# Side-chain replacements in a minibinder against Roseburia porci thioredoxin

A phenylalanine at the very end of the target chain is the most distinctive residue of this site on thioredoxin from Roseburia porci. The binder is a helical protein of 94 residues.

Target sequence: MVELTKKIFEEQVLMSKIPVMILFYRKEDAECTKLLESAERIADKMQDKAKICKVDVDQEIALALNYQVMDLPLVVFMNYGIFQERIQGNTEEEILLEKLQKLCDCQGTQQIHF

Starting binder: SREEKERLYQRVVDLFKRLYHSASGEFRREVERIARKYGIPPEELLVVAVKQAEVVIRRSDFETPREVLEYLAGNGNDAPPYRELYRAALRNMN

In silico complex, binder last:
Amino acid sequence: MVELTKKIFEEQVLMSKIPVMILFYRKEDAECTKLLESAERIADKMQDKAKICKVDVDQEIALALNYQVMDLPLVVFMNYGIFQERIQGNTEEEILLEKLQKLCDCQGTQQIHF
Amino acid sequence: SREEKERLYQRVVDLFKRLYHSASGEFRREVERIARKYGIPPEELLVVAVKQAEVVIRRSDFETPREVLEYLAGNGNDAPPYRELYRAALRNMN
């Protein structure tokens, strides 16, 4: 699972060609810790089909402000650098995985030649 | 509807093909300039751009390629190479 900073955000998220799930979290928050464990399992299951990332909101204040992070945890889905969806609060692992898999399925393997 | 969104997506793809192969060469030169500036192959810029359009079309009620490109040229896109690409496309749509 990738720990995001402002320095690598463009490369890791905005320029990603696979779906990205971003977990905004705070250390030592019980609900965040539970969701981080789910995210780690999702990262193991998805491998190179999607990128699973986390942002420590106490260290990455500008990123948290840019995504209007208020209450934690927050999950944001991105696809091709475009905002897709946000989910506030604890969410079951199966729901997160289903949403992420749907994004992967929608990518398709269109062969477009210019 | 799903069919309407697929038709809109295809119109965007066809637009990029027409602009890129236009006899004037204006859009093609802009694509190549952006490609050199950001170190991204020209084909990759175009493929990713239409993929971004597909993402937006699925989540919107846009009806025209211009609406899609205007959104992606502005507030809907934080990635500079693609914002510049959509702005170049808009300049060449006349």

All structures here are predicted, and every reported effect is computed from them rather than measured. Each variant is compared with the template, the best design up to that point.

Initially, binder helices 1 and 3 surround target F114. Helix 3 also meets target K17 and the stretch from N79 to Q84, while helix 5 and the preceding loop lie against target L14 and M15.

## 1. V55I

For binding to the target, V55I is predicted to be inconsequential. The larger helix 3 side chain keeps target N79 and I82 and adds Y80, but binder K51, R58 and L72 lose contacts, perhaps offsetting the addition. The template is unchanged.

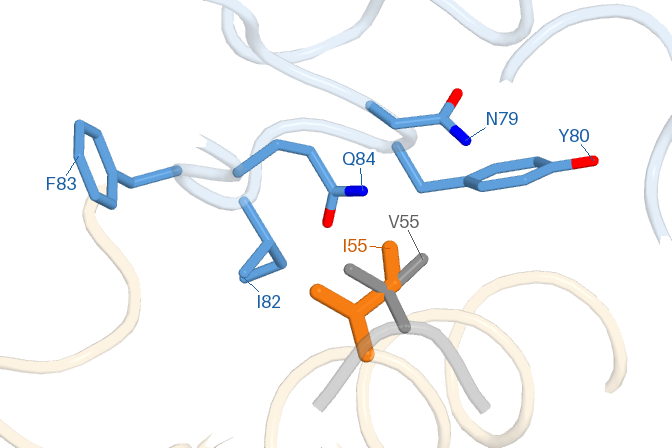
V55I near target N79, Y80 and I82, with the old side chain gray, the new one orange and target residues blue. In every panel, a dashed line is a polar contact in that particular model; some don't hold up in repeat predictions, and the text doesn't count them.

## 2. V48A

If the binder takes on V48A, its engagement with the target will likely be severely impaired. In helix 3, valine rests against target K17, whereas alanine only grazes target Y80. This isolated replacement suggests that nonpolar cover for the lysine matters.

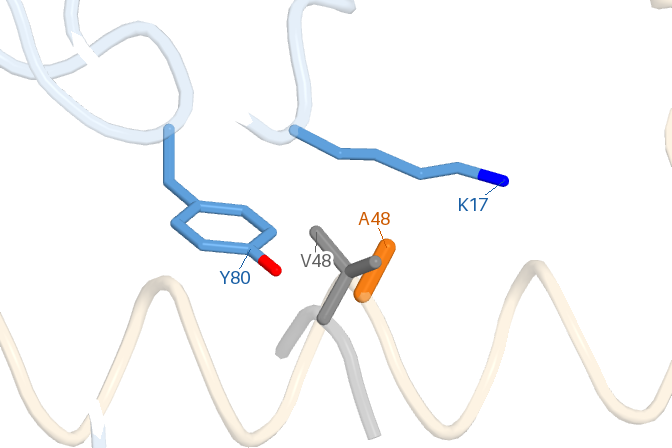
V48A with target K17 and Y80.

## 3. Y9N/L46Y

After Y9N/L46Y, predicted binding is reduced. N9 in helix 1 loses faint contacts with target Q110 and I112. Y46 in helix 3 extends beyond target F114 to I112 and H113, but binder K17, V47 and V50 lose F114. The bulky ring may disturb that pocket, although Y9N could also contribute.

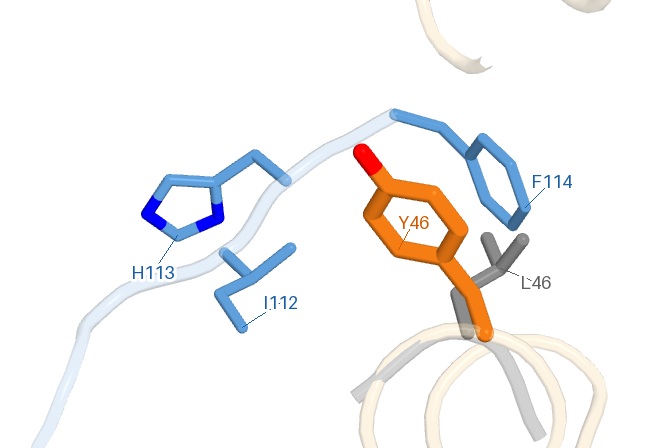
L46Y with target I112, H113 and F114.

## 4. E43S/L46I

For E43S/L46I, modelled binding is lower. Serine in helix 3 forfeits the hydrogen bond from E43 to the target F114 backbone. I46 still touches F114, but neighboring binder V47 no longer does. Either change could loosen the hold on the terminus.

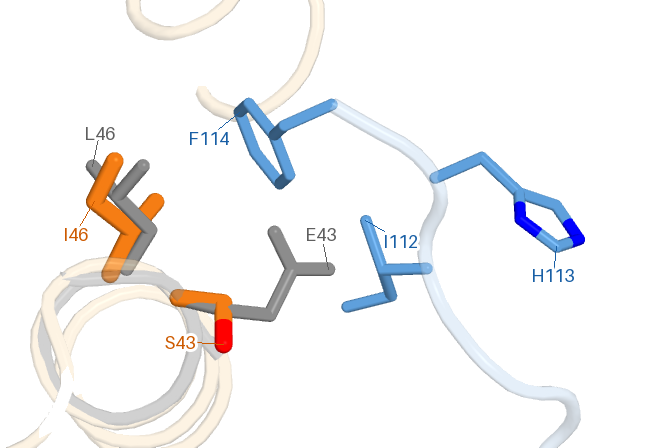
E43S/L46I with target I112, H113 and F114.

## 5. I40M/V47A

I40M/V47A is expected to compromise affinity. Loop position 40 only brushes target M15 with either side chain, while alanine in helix 3 gives up most of valine's contact with target F114. A less complete pocket is the likelier cause.

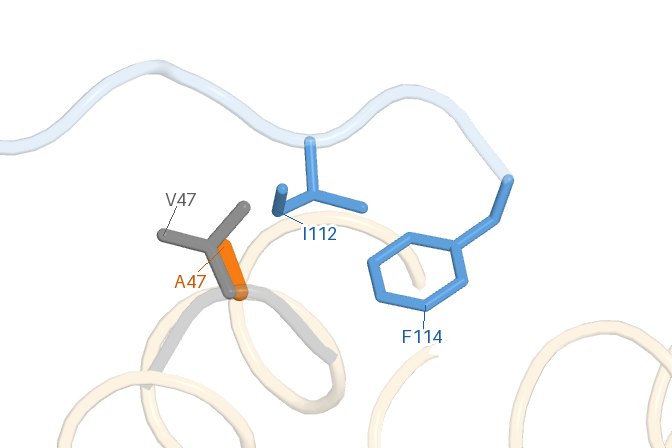
V47A with target I112 and F114.

## 6. Q52H/F62V

For binding, Q52H/F62V is predicted to be harmful. Histidine in helix 3 retains glutamine's hydrogen bond to the target Y80 backbone and its contacts with Y80 and I82. Loop position 62 stays off the interface. Elsewhere contacts are both gained and lost, leaving no clear explanation.

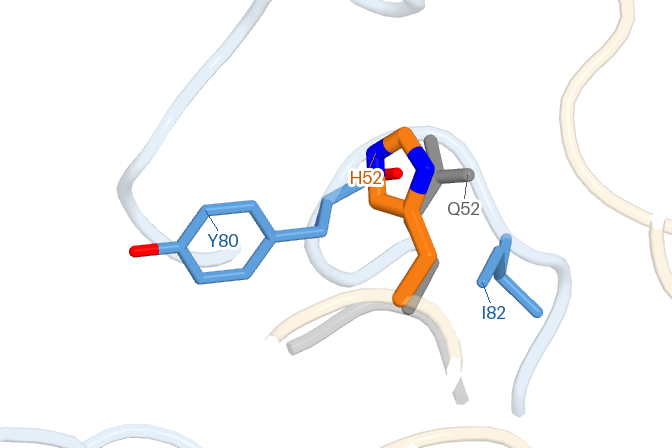
Q52H with target Y80 and I82.

## 7. K51F/G76S

With K51F/G76S, engagement will likely be greatly impaired. F51 in helix 3 touches target Y80 and G108 but cannot form lysine's hydrogen bond to the target Q107 backbone. S76 loses a faint contact with target I82 and may strain a loop suited to glycine. Their effects cannot be separated.

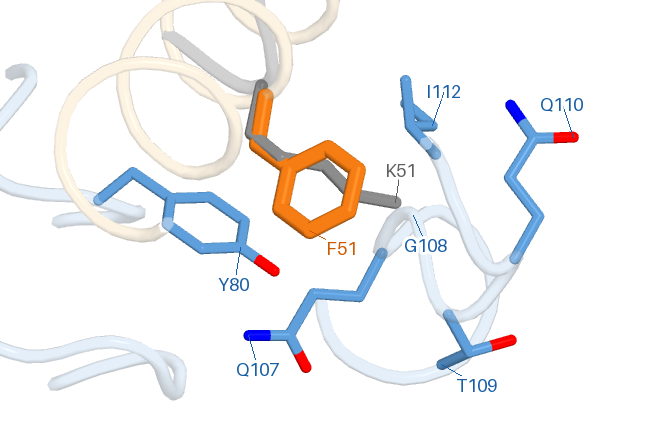
K51F with target Y80, Q107 and G108.

## 8. E43N/E44K

After E43N/E44K, computed binding is sharply reduced. In helix 3, N43 loses the hydrogen bond to target F114, and K44 turns a salt bridge with target K17 into an encounter between like charges. Binder V48 also loses that lysine. Repulsion probably contributes substantially.

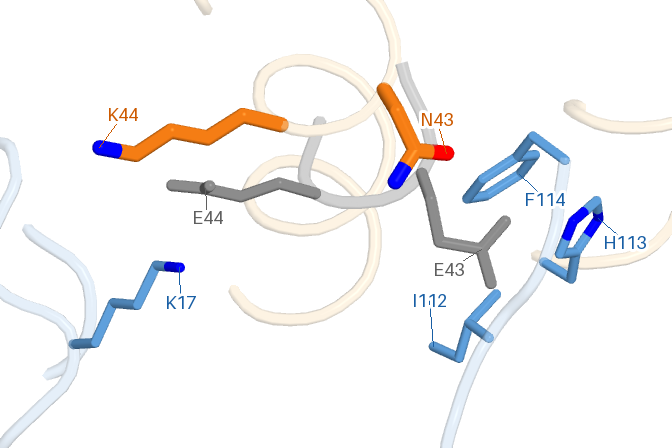
E43N/E44K with target K17 and F114.

## 9. K51R/V55A

For K51R/V55A, predicted binding is lower. Arginine preserves the charge and the contact with target Y80, but not the hydrogen bond to target Q107. Alanine keeps target I82 and loses N79. Both replacements thin the contacts of helix 3, and the starting design remains the template.

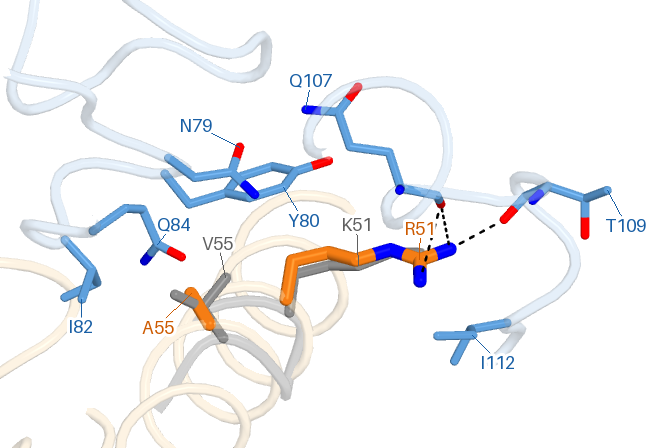
K51R/V55A with target N79, Y80, I82 and Q107.

## 10. R59Q/P80R

R59Q/P80R is expected to improve affinity. In helix 3, R59 simply leans on target Q84, whereas glutamine hydrogen-bonds to Q84 and the target F83 backbone. In helix 5, arginine turns proline's marginal contact with target E10 into a salt bridge. Either could account for the gain, and this variant becomes the template.

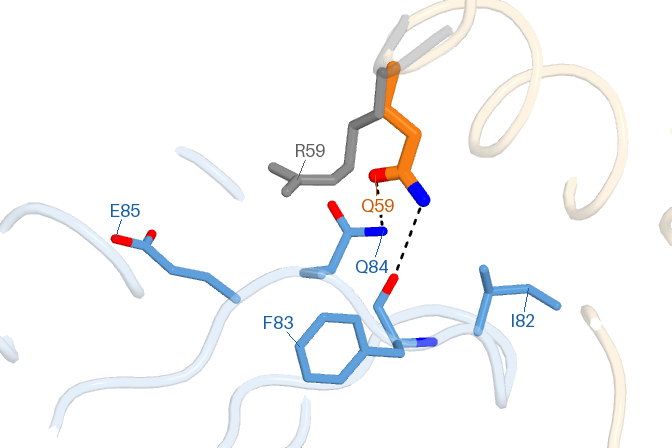
R59Q with target F83 and Q84.

## 11. Q59R/R83K

For binding, Q59R/R83K is predicted to make little difference. The restored arginine hydrogen-bonds to the backbone of target F83 and Q84, and position 83 in helix 5 has no stable target contact in either form. This points to binder R80 as the likelier source of the preceding gain. The template keeps Q59.

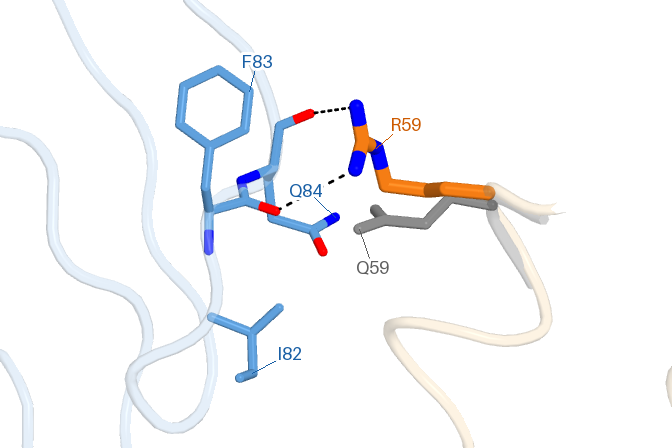
Q59R with target F83 and Q84.

## 12. V55M/R80P

If the binder takes on V55M/R80P, engagement will likely be impaired. Methionine touches target N79 and I82 just as valine does, while proline contacts target E10 without a salt bridge. The result again suggests that the charge pair helps, though a cost from methionine is not excluded.

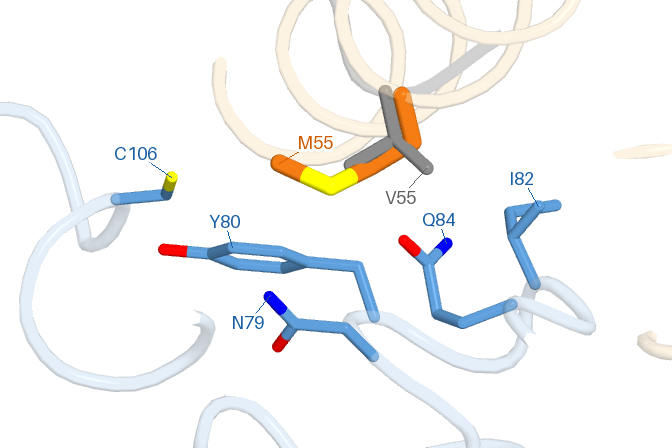
V55M with target N79 and I82.

## 13. E6L/Y20H

After E6L/Y20H, modelled binding is essentially unchanged. Both replacements lie in helix 1. Position 6 makes no lasting target contact, and histidine takes over tyrosine's contact with target F114, so either ring appears adequate. Neither replacement is kept.

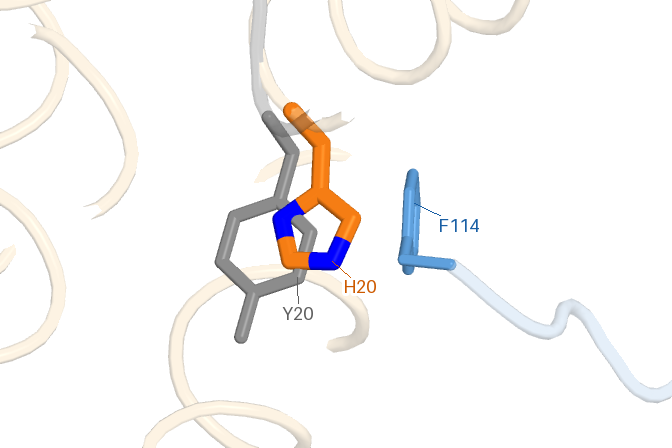
Y20H with target F114.

## 14. V13I

For V13I, computed binding is steady. Valine in helix 1 skims target I112 and F114, while isoleucine makes fuller contact with I112. Binder H21 loses target F114 and binder R58 loses target C106, possibly cancelling any benefit. The template keeps V13.

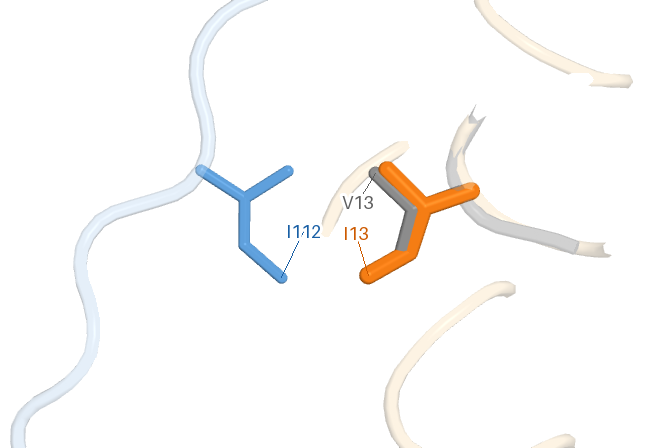
V13I with target I112.

## 15. E6V/R58N

E6V/R58N is expected to leave affinity about the same. Position 6 again stays clear of the target. The shorter N58 in helix 3 loses target C106, and binder Q59 loses its hydrogen bond to target Q84, so both contacts appear dispensable. The template stands.

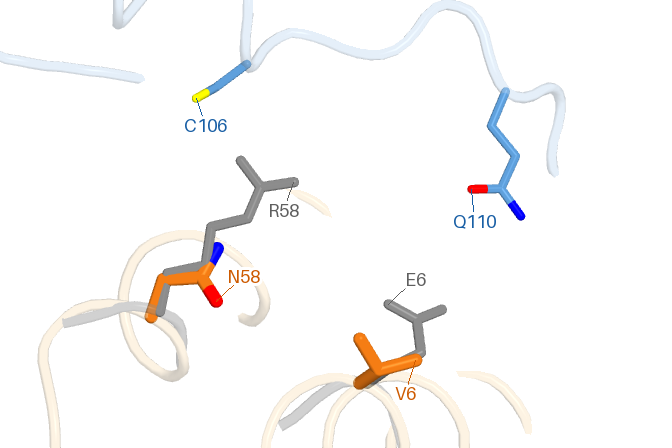
R58N/E6V with target C106 and Q110.

## 16. A79V/Y82F

For binding, A79V/Y82F is predicted to be very harmful. Loop residue A79 lightly touches target E10, L14 and M15, whereas valine settles against L14 alone. F82 in helix 5 retains target M15 but lacks tyrosine's hydroxyl. The contacts do not explain so large a loss, though crowding by the branched valine is possible.

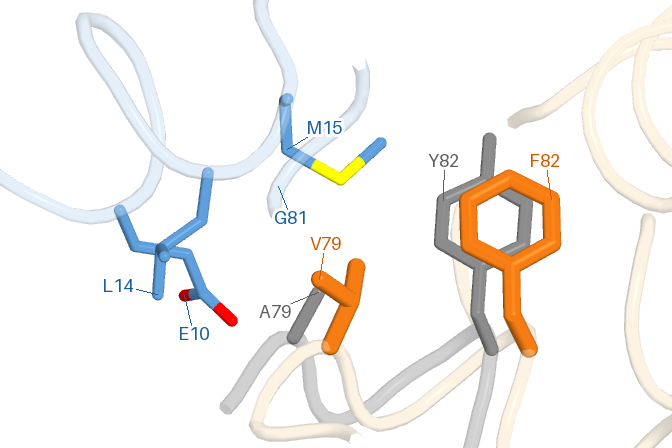
A79V/Y82F with target E10, L14 and M15.

## 17. D78E

With D78E, engagement will likely be enhanced. The longer loop side chain keeps target L14 and reaches target N66 and Y67 with hydrogen bonds. Binder V56 also gains target I82, and binder A79 gains target L14. The benefit may come from the new bonds or from better seating of the loop. This variant becomes the template.

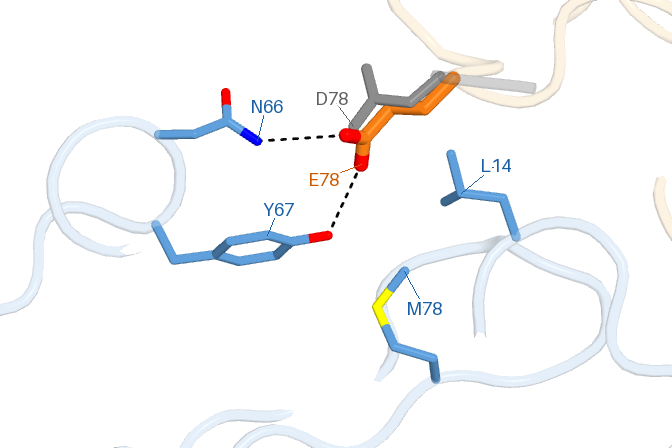
D78E with target L14, N66 and Y67.

## 18. V55I/E78I

After V55I/E78I, predicted binding is improved. I55 extends the contact with target I82 to N79 and Y80. I78 gives up glutamate's hydrogen bonds and only grazes target L14 and I82, while binder N77 now bonds to target N66. Binder F16 gains target F114, and binder I40 gains target M15 as binder Y82 loses it.

The glutamate bonds are thus not essential, and the surrounding fit may matter more. V55I alone was neutral on an earlier template, so the gain cannot be assigned to either replacement. Both are kept.

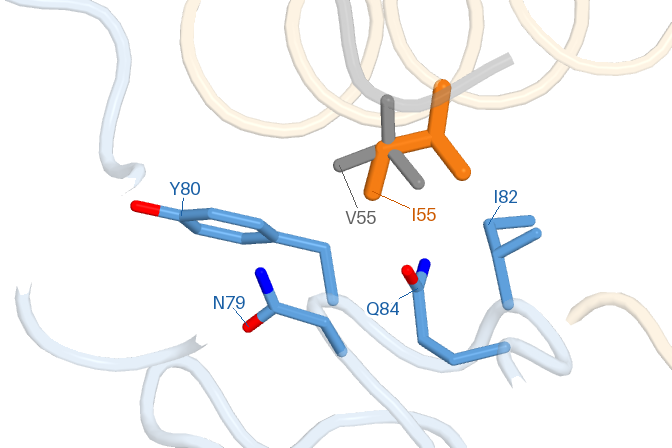
V55I with target N79, Y80 and I82.

## The best design and what the target favors

Variant 18 is the best overall. It differs from the start by V55I/R59Q/D78I/P80R and is predicted to bind far better, with a confidently modelled interface.

Final binder: SREEKERLYQRVVDLFKRLYHSASGEFRREVERIARKYGIPPEELLVVAVKQAEIVIRQSDFETPREVLEYLAGNGNIARPYRELYRAALRNMN

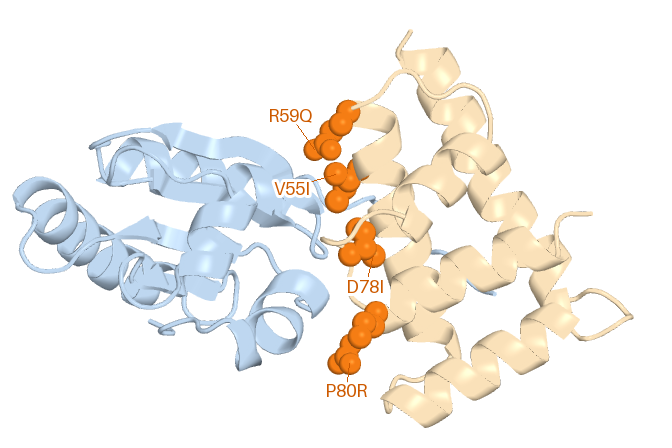
The final complex, with the target pale blue, the binder pale orange and side chains that differ from the start as orange spheres.

The predictions favor a close-fitting, largely nonpolar pocket for target F114, formed by binder F16, K17, L46, V47, V50 and a ring at position 20. They also favor complementary charges, with binder E44 facing target K17 and binder R80 facing target E10. Binder V48 beside target K17 has the clearest support from a single replacement.

Along target N79 to Q84, the favored binder residues are lysine at 51, glutamine at 52, a branched nonpolar side chain at 55 and either glutamine or arginine at 59. Near target L14 and M15, they are glutamate or, alongside I55, isoleucine at 78, with a small alanine at 79.

The predictions argue against alanine at binder position 48 and, on evidence from paired replacements, against a positive charge at 44 or alanine at 47 or 55. Variants that alter E43, L46, G76 or Y82 also fare worse, though none isolates those positions.